A protein surface that mixes exposed aromatic rings with acidic and basic side chains sets a binder two tasks: covering the rings, and accommodating charges that are costly to take out of water. Such a site lay on a largely helical face of the dinitrogenase iron-molybdenum cofactor biosynthesis protein from Desulfonatronovibrio, and the binder was an antibody Fv. All structures and effects on binding described here were computed rather than measured.

Target sequence: MAPFKNPENIRALVTVHDHNISPRFDHTLEVLIVEKSSDGRIVDRKNLLLSEPSAEEVCNIVQTESVRDVICGGLDEEFYQYLTWKKITVYDNIIGPVDSVLNAWQKNRLKQDKIFR

Starting Fv: VH: EVQLQESGPSLVKPSQTLSLTCSVTGDLIGVYVRSWIRKFPGNKLEYMGYIFFPEIKSYHPSLKSRISITRDTSKNQHYLQLSSVTTEDTATYYCANGDPTYWGEGTLVTVSA VL: DIVLTQSPATLSVTPGDSVSLSCRASQSIDGVLHWYQQKSHESPRLLIKYASKLVSGIPSRFSGSGSGTDFTLSINSVETEDFGMYFCQQDSSKGSTFGGGTKLEIK

Predicted starting complex, target first:
């Protein structure tokens, strides 16, 4: 039986398209929710599919899943300001394979505007 | 500069709907989230709720059955509707951005028979 | 709901005094606590974000500290323009709430 949620764990939402970061936040049909412990070890992950592209639905998922970090491609200014107002750390304009990006995120080395191979 | 201005009635009868308008002018950078806050007699502040896009809203739990916050982007306005008011809804009503860092001047609304 | 209890309700001081205002949360909050000042006939003014981050343009005599359930706003060497109401605000997944306020008044 798992105890109460560890308050030091961090959840990220990743916008996904075909194993890469989705190019546009508002054109996303798949998100990956990943939880890491304070030492960077992944302790949970799940994929969520949207019935249609919706930046609003992605923002709702951020809230319902208690996400603290958002990792995405292009993101319109109003959504960037909304997410940062909700105290979400936003890594936008990320390009590359999800696994490479998550590795950087786990090591606290992810920065916005990064291209991965 | 961003400026916010409340408008609407200052006196509302019990059981009626309180309707207020917030007009926003100036540089709109940083005001994508729109909110309403009220200050009761006795200096208690209550964050009533906010709107970001028509489908992203959040309301104070005690108000969810009676409150609606809407906006008209073409007019740079957002609106408060509070139904079934009682004398306990007497307060100064402020419109604001989400934080809030920008506040309107406030408008006193008295609910009285 | 997260209740914020501010103390004291009223604090009477002489200009030049240093003071501390308390905000206590009914349950732990993740450092998302903000402090506002409201003078008579004015709208509230944001002073401190995230418990300790001084807002640009706010005098450095204001500072904030605390975490979990206990938060403090400090004013070093109170000036005459500092008198008024002070409110704390939390913003959590359970919604945003304000404290009941502390009135800072001249002795």
């Amino acid at each position: 039986m798992a105890p109460f949620k560890n308050p030091e764990n961090i959840r990220a939402l990743v916008t996904v398209h075909d194993h890469n970061i989705s190019p546009r936040f508002d054109h996303t049909l798949e998100v990956l929710i990943v939880e890491k412990s304070s030492d960077g070890r992944i302790v949970d992950r799940k994929n969520l599919l949207l019935s249609e592209p919706s930046a609003e639905e992605v923002c709702n998922i951020v809230q319902t899943e208690s996400v603290r970090d958002v990792i995405c491609g292009g993101l319109d200014e109003e959504f960037y300001q909304y997410l940062t107002w909700k105290k979400i750390t936003v890594y936008d304009n990320i390009i590359g394979p999800v696994d490479s990006v998550l590795n950087a995120w786990q090591k606290n080395r992810l920065k916005q505007d990064k291209i991965f191979r | 500069e961003v400026q916010l201005q409340e408008s609407g009635p200052s006196l509302v009868k019990p059981s009626q709907t309180l309707s207020l308008t917030c007009s926003v002018t100036g540089d709109l950078i940083g005001v994508y989230v729109r909110s309403w806050i009220r200050k009761f007699p006795g200096n208690k502040l209550e964050y009533m709720g906010y709107i970001f896009f028509p489908e992203i809203k959040s309301y104070h739990p005690s108000l969810k059955s009676r409150i609606s916050i809407t906006r008209d982007t073409s007019k740079n306005q957002h609106y408060l509707q509070l139904s079934s008011v009682t004398t306990e809804d007497t307060a100064t009503y402020y419109c604001a951005n989400g934080d809030p860092t920008y506040w309107g001047e406030g408008t006193l609304v008295t609910v009285s028979a | 709901d997260i209740v914020l209890t501010q103390s004291p309700a009223t604090l009477s001081v002489t200009p030049g005094d240093s003071v501390s205002l308390s905000c206590r949360a009914s349950q732990s909050i993740d450092g998302v606590l903000h402090w506002y000042q409201q003078k008579s006939h004015e709208s509230p003014r944001l002073l401190i974000k995230y418990a300790s981050k001084l807002v640009s343009g706010i005098p450095s005599r204001f500072s904030g500290s605390g975490s979990g359930t206990d938060f403090t706003l400090s004013i070093n060497s109170v000036e005459t323009e500092d008198f008024g109401m002070y409110f704390c605000q939390q913003d959590s997944s359970k919604g945003s709430t304000f404290g009941g306020g502390t009135k800072l008044e001249i002795k």

Numbering ran sequentially along each chain. The prefixes H: and L: mark the binder's heavy and light chains, and unprefixed residues belong to the target. At the outset, CDR-H2 lay across Glu56, Glu78, Phe79, Tyr82 and Trp85, CDR-H1 met Glu78, Gln81 and Trp85, and CDR-H3 hydrogen-bonded to Trp85. The light chain reached Lys87 in a loop. Each variant was compared with its parent, the best design up to that point.

The H:Y50H variant was predicted to bind far worse and was dropped. In CDR-H2, H:Tyr50 had rested against Tyr82 and Trp85 while hydrogen-bonding to Gln63 and Tyr82. With histidine, no reliable binding geometry emerged. The smaller, more polar ring probably could not supply the same combination of reach and aromatic surface.

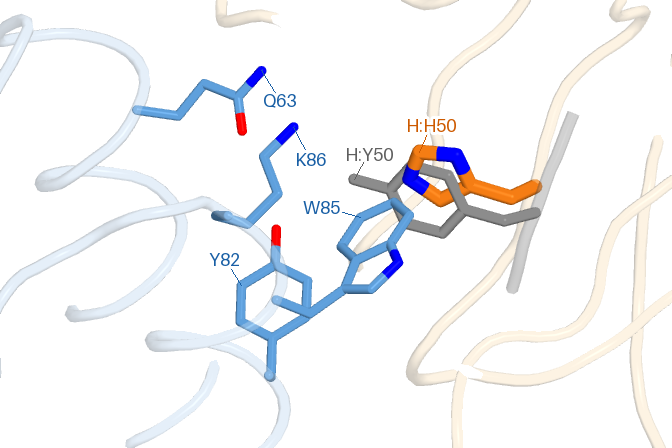
H:Y50H beside Gln63, Tyr82, Trp85 and Lys86, with the old side chain gray, the new one orange and the target's residues blue. These views use one predicted model apiece and draw its polar contacts as dashes; the text counts only contacts that most of the models share.

The computed verdict on L:S96Y was essentially unchanged binding. L:Ser96 in CDR-L3 had no consistent contact with the target, whereas tyrosine reached Trp85 and hydrogen-bonded to Lys86. These additions brought no evident benefit, and serine stayed.

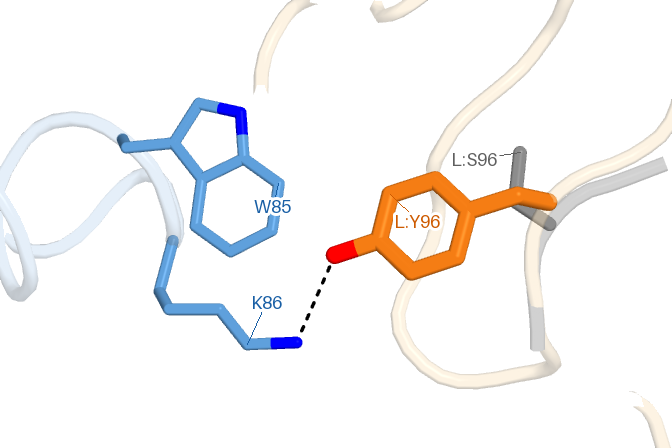
L:S96Y with Trp85 and Lys86.

Adding L:V32D to the binder was predicted to make binding tighter. Valine in CDR-L1 had offered Lys87 only nonpolar contact. Aspartate stayed against the lysine and formed a salt bridge with it, while L:Tyr50 lost its packing there. Pairing the positive charge seemed to be worth more than merely covering the side chain. This variant became the parent.

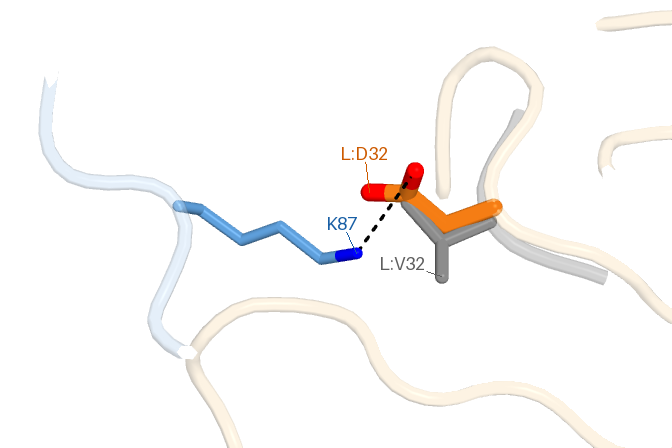
L:V32D with Lys87, the old binder superimposed on the new pose.

The variant combining H:Y50E and L:S92E bound far worse in the prediction and was discarded. In the parent, H:Tyr50 lay against Tyr82 and Trp85 and hydrogen-bonded to Tyr82, while L:Ser92 in CDR-L3 only grazed Lys87. The variant could not be placed with confidence. Losing the ring was the likelier cause, although this pair alone could not apportion the damage.

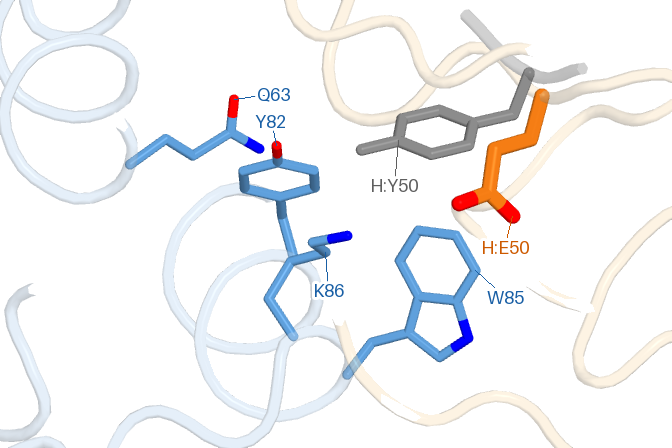
H:Y50E near Gln63, Tyr82, Trp85 and Lys86, the variant superimposed on the earlier design's pose.

For L:Y50L, the predicted verdict was no real change in binding. This CDR-L2 tyrosine now had only a glancing contact with Lys87, and leucine had the same. The ring appeared dispensable at so marginal a position, but replacing it gained nothing, and the parent was retained.

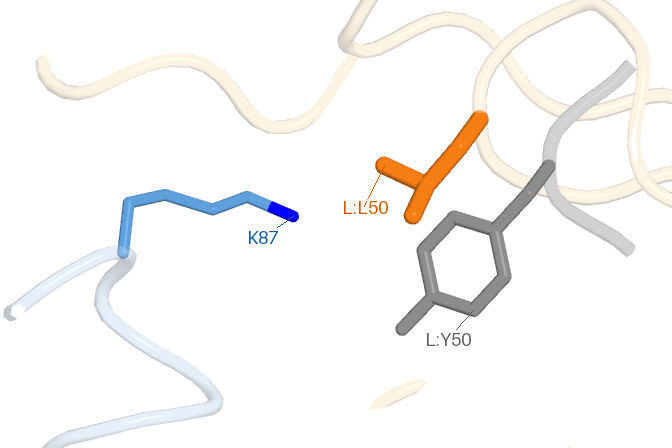
L:Y50L with Lys87.

Introducing H:Y50E by itself was expected to make binding far weaker. The tyrosine's contacts with Tyr82 and Trp85 again gave way to an uncertain complex, so this change was damaging even without L:S92E. A flexible, charged side chain was presumably a poor substitute for a broad ring between aromatic neighbors.

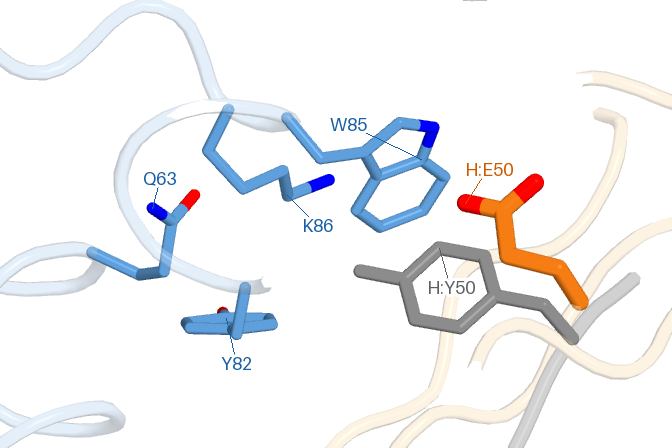
H:Y50E with Gln63, Tyr82, Trp85 and Lys86.

The variant carrying H:Y32I and H:Y50G was modelled as a far worse binder and was set aside. H:Tyr32 in CDR-H1 had lain along Glu78 and Gln81, and glycine removed the entire side chain that had met Tyr82 and Trp85. No dependable pose was found. The result fitted a need for tyrosine at heavy position 50, but left the effect of isoleucine unknown.

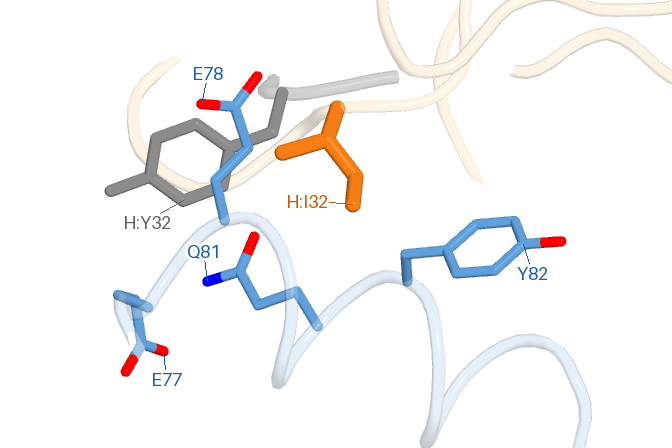
H:Y32I with Glu77, Glu78, Gln81 and Tyr82.

The verdict on H:F53T together with H:E55G was greatly improved predicted binding. In CDR-H2, H:Phe53 had leaned on Glu56 and Phe79, and H:Glu55 had brushed Glu56, placing like charges near each other. Threonine gave up Phe79 but kept contact with Glu56 and hydrogen-bonded to it. The glycine backbone hydrogen-bonded to Glu56 and Asn60. Better polar pairing and relief of charge repulsion were both plausible contributors, though neither change was tested alone. Both were carried into the new parent.

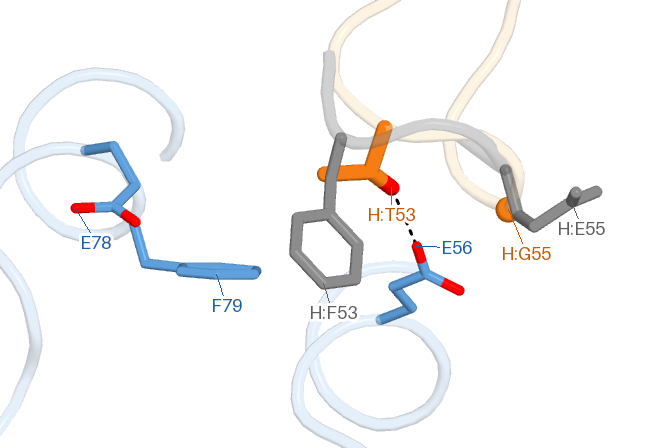
H:F53T and H:E55G with Glu56, Glu78 and Phe79.

Adding L:S96Y to this parent was predicted to leave binding much as it was. Where serine had no lasting contact, tyrosine again reached Trp85, this time without the hydrogen bond to Lys86. Extra coverage of Trp85 from this side apparently mattered little, and the change was not kept.

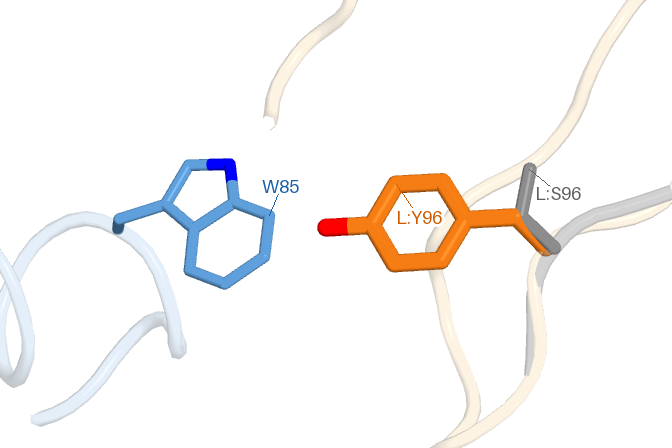
L:S96Y with Trp85.

The H:G98A variant showed neither gain nor loss in computed binding. Glycine in CDR-H3 had scarcely reached Trp85, and the new methyl group settled against it, but neighboring H:Asp99 lost its hydrogen bond to the same residue. The effects may have cancelled. Glycine remained.

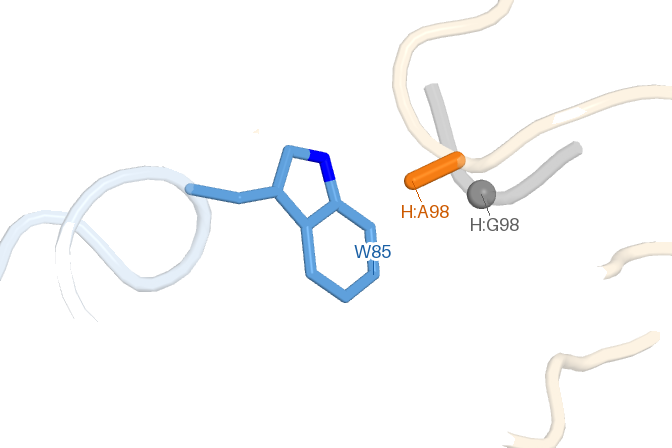
H:G98A with Trp85.

The modelled verdict on L:K53T was unchanged binding. Neither lysine nor threonine at this CDR-L2 position engaged the target consistently, so removing the charge had little to act on. The parent stood.

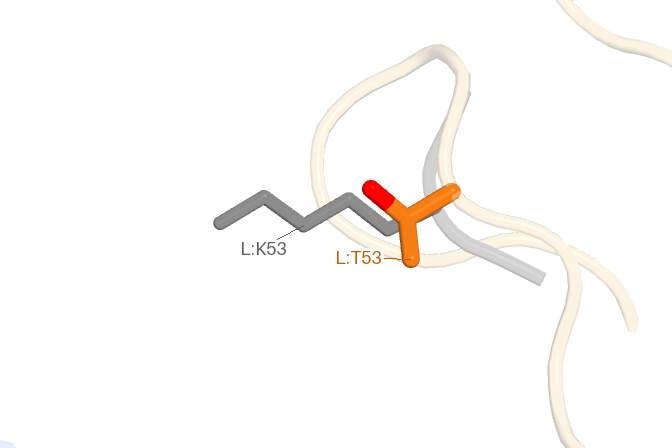
L:K53T, with no target residue close enough to be drawn.

Adding H:Y32L and H:I56N was expected to make binding far weaker. H:Tyr32 had spanned Glu77, Glu78 and Gln81, whereas leucine met Glu78 and Phe79. In CDR-H2, asparagine exchanged the packing of H:Ile56 against Glu56, Cys59 and Tyr82 for hydrogen bonds to Asn60 and Tyr82.

The binder also shifted. H:Val33 gained contact with Tyr82, H:Tyr50 hydrogen-bonded to Lys86, and H:Phe52 moved from Glu78 to Glu56, but H:Thr53 and H:Gly55 lost their hydrogen bonds to Glu56. The new contacts apparently did not repay the disturbed fit. Neither change could be blamed individually, and both were discarded.

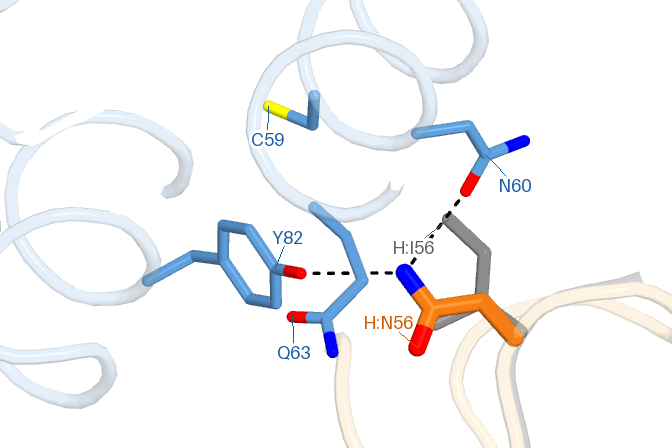
H:I56N with Cys59, Asn60, Gln63 and Tyr82, the old binder superimposed on the new pose.

The H:Y32H variant was predicted to bind about as well as the parent. Histidine kept the contact with Glu78 and gave up those with Glu77 and Gln81, suggesting that the tyrosine's wider reach was not essential. With no advantage to the change, tyrosine stayed.

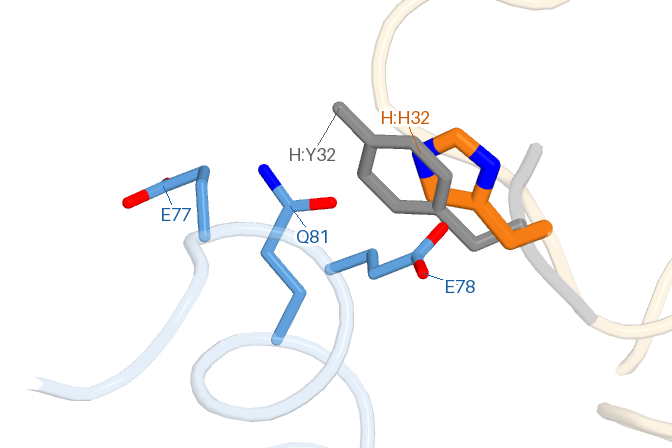
H:Y32H with Glu77, Glu78 and Gln81.

For H:G55A, the computed verdict was little difference in binding. Alanine rested against Glu56 but lacked the backbone hydrogen bonds that glycine made to Glu56 and Asn60. Those bonds therefore seemed replaceable, and the absence of an acid here may have mattered more than glycine itself. The parent was kept.

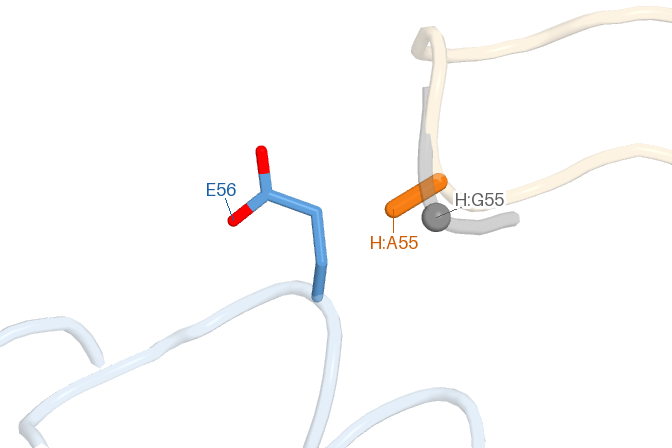
H:G55A with Glu56.

Adding H:G55T and H:I56L was predicted to make no appreciable difference to binding. Threonine preserved the backbone hydrogen bond to Glu56, lay against that residue, and used its hydroxyl to bond to Glu56 and Asn60. Leucine retained the isoleucine's contacts with Glu56, Cys59 and Tyr82 and added Asn60, while H:Tyr50 gained a hydrogen bond to Lys86. The pair conserved a neutral residue beside an aliphatic one, which probably explained its tolerance, but it was not adopted.

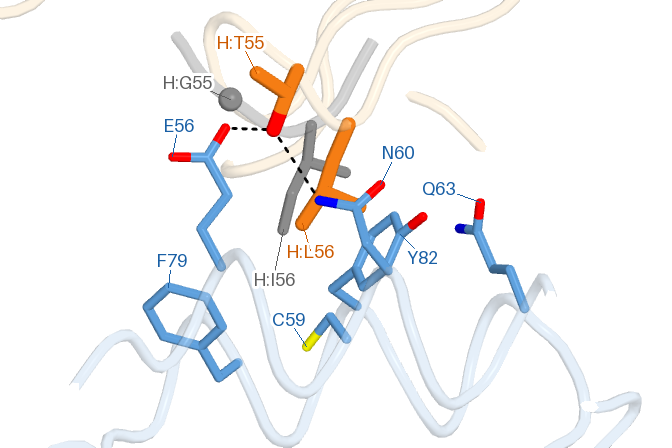
H:G55T and H:I56L with Glu56, Cys59, Asn60 and Tyr82.

The H:I56Y variant was predicted to bind far worse and was rejected. Tyrosine still touched Glu56, Cys59 and Tyr82, and it added contact with Asn60 and a hydrogen bond to Tyr82. H:Gly55 lost its backbone bond to Glu56, but H:G55A had lost that too without penalty. The contacts thus did not explain the result, although the larger ring may have strained a space suited to an aliphatic side chain.

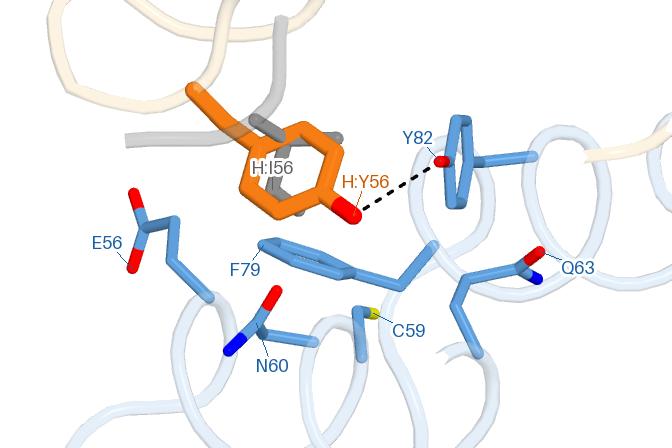
H:I56Y with Glu56, Cys59, Asn60, Gln63, Phe79 and Tyr82.

The best design overall carried L:V32D, H:F53T and H:E55G. It had a confidently modelled interface and was predicted to bind far better than the starting Fv.

Final Fv: VH: EVQLQESGPSLVKPSQTLSLTCSVTGDLIGVYVRSWIRKFPGNKLEYMGYIFTPGIKSYHPSLKSRISITRDTSKNQHYLQLSSVTTEDTATYYCANGDPTYWGEGTLVTVSA VL: DIVLTQSPATLSVTPGDSVSLSCRASQSIDGDLHWYQQKSHESPRLLIKYASKLVSGIPSRFSGSGSGTDFTLSINSVETEDFGMYFCQQDSSKGSTFGGGTKLEIK

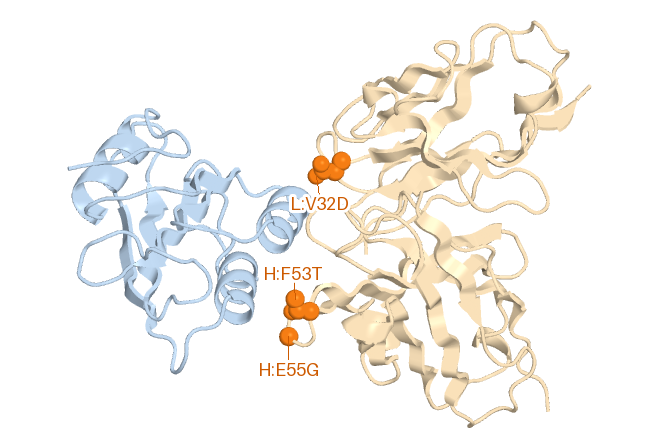
The whole final complex, with the target pale blue, the binder pale orange and the side chains that differ from the start as orange spheres.

For this target, the predictions favored an aromatic center flanked by matched polar groups. H:Tyr50 belonged against Tyr82 and Trp85, since every variant that replaced it lost a reliable pose. Around it, H:Phe52 covered Glu78, Phe79 and Tyr82, and H:Val33 and H:Asp99 met Trp85, although these residues were never varied. Heavy position 56 suited a branched aliphatic side chain against Cys59 and Tyr82, and heavy position 32 accepted tyrosine or histidine beside Glu78.

Near Glu56 and Asn60, the predictions favored threonine at heavy position 53 together with a small, uncharged residue at 55. At the other edge, Lys87 called for a carboxylate, supplied by L:Asp32 and joined in the final model by a salt bridge from L:Asp91. The things to avoid were replacing H:Tyr50, putting a bulky ring at heavy position 56, combining H:Y32L with H:I56N, and probably placing an acid beside Glu56. Additional contacts alone, such as those made to Trp85 from CDR-L3, did not ensure tighter predicted binding.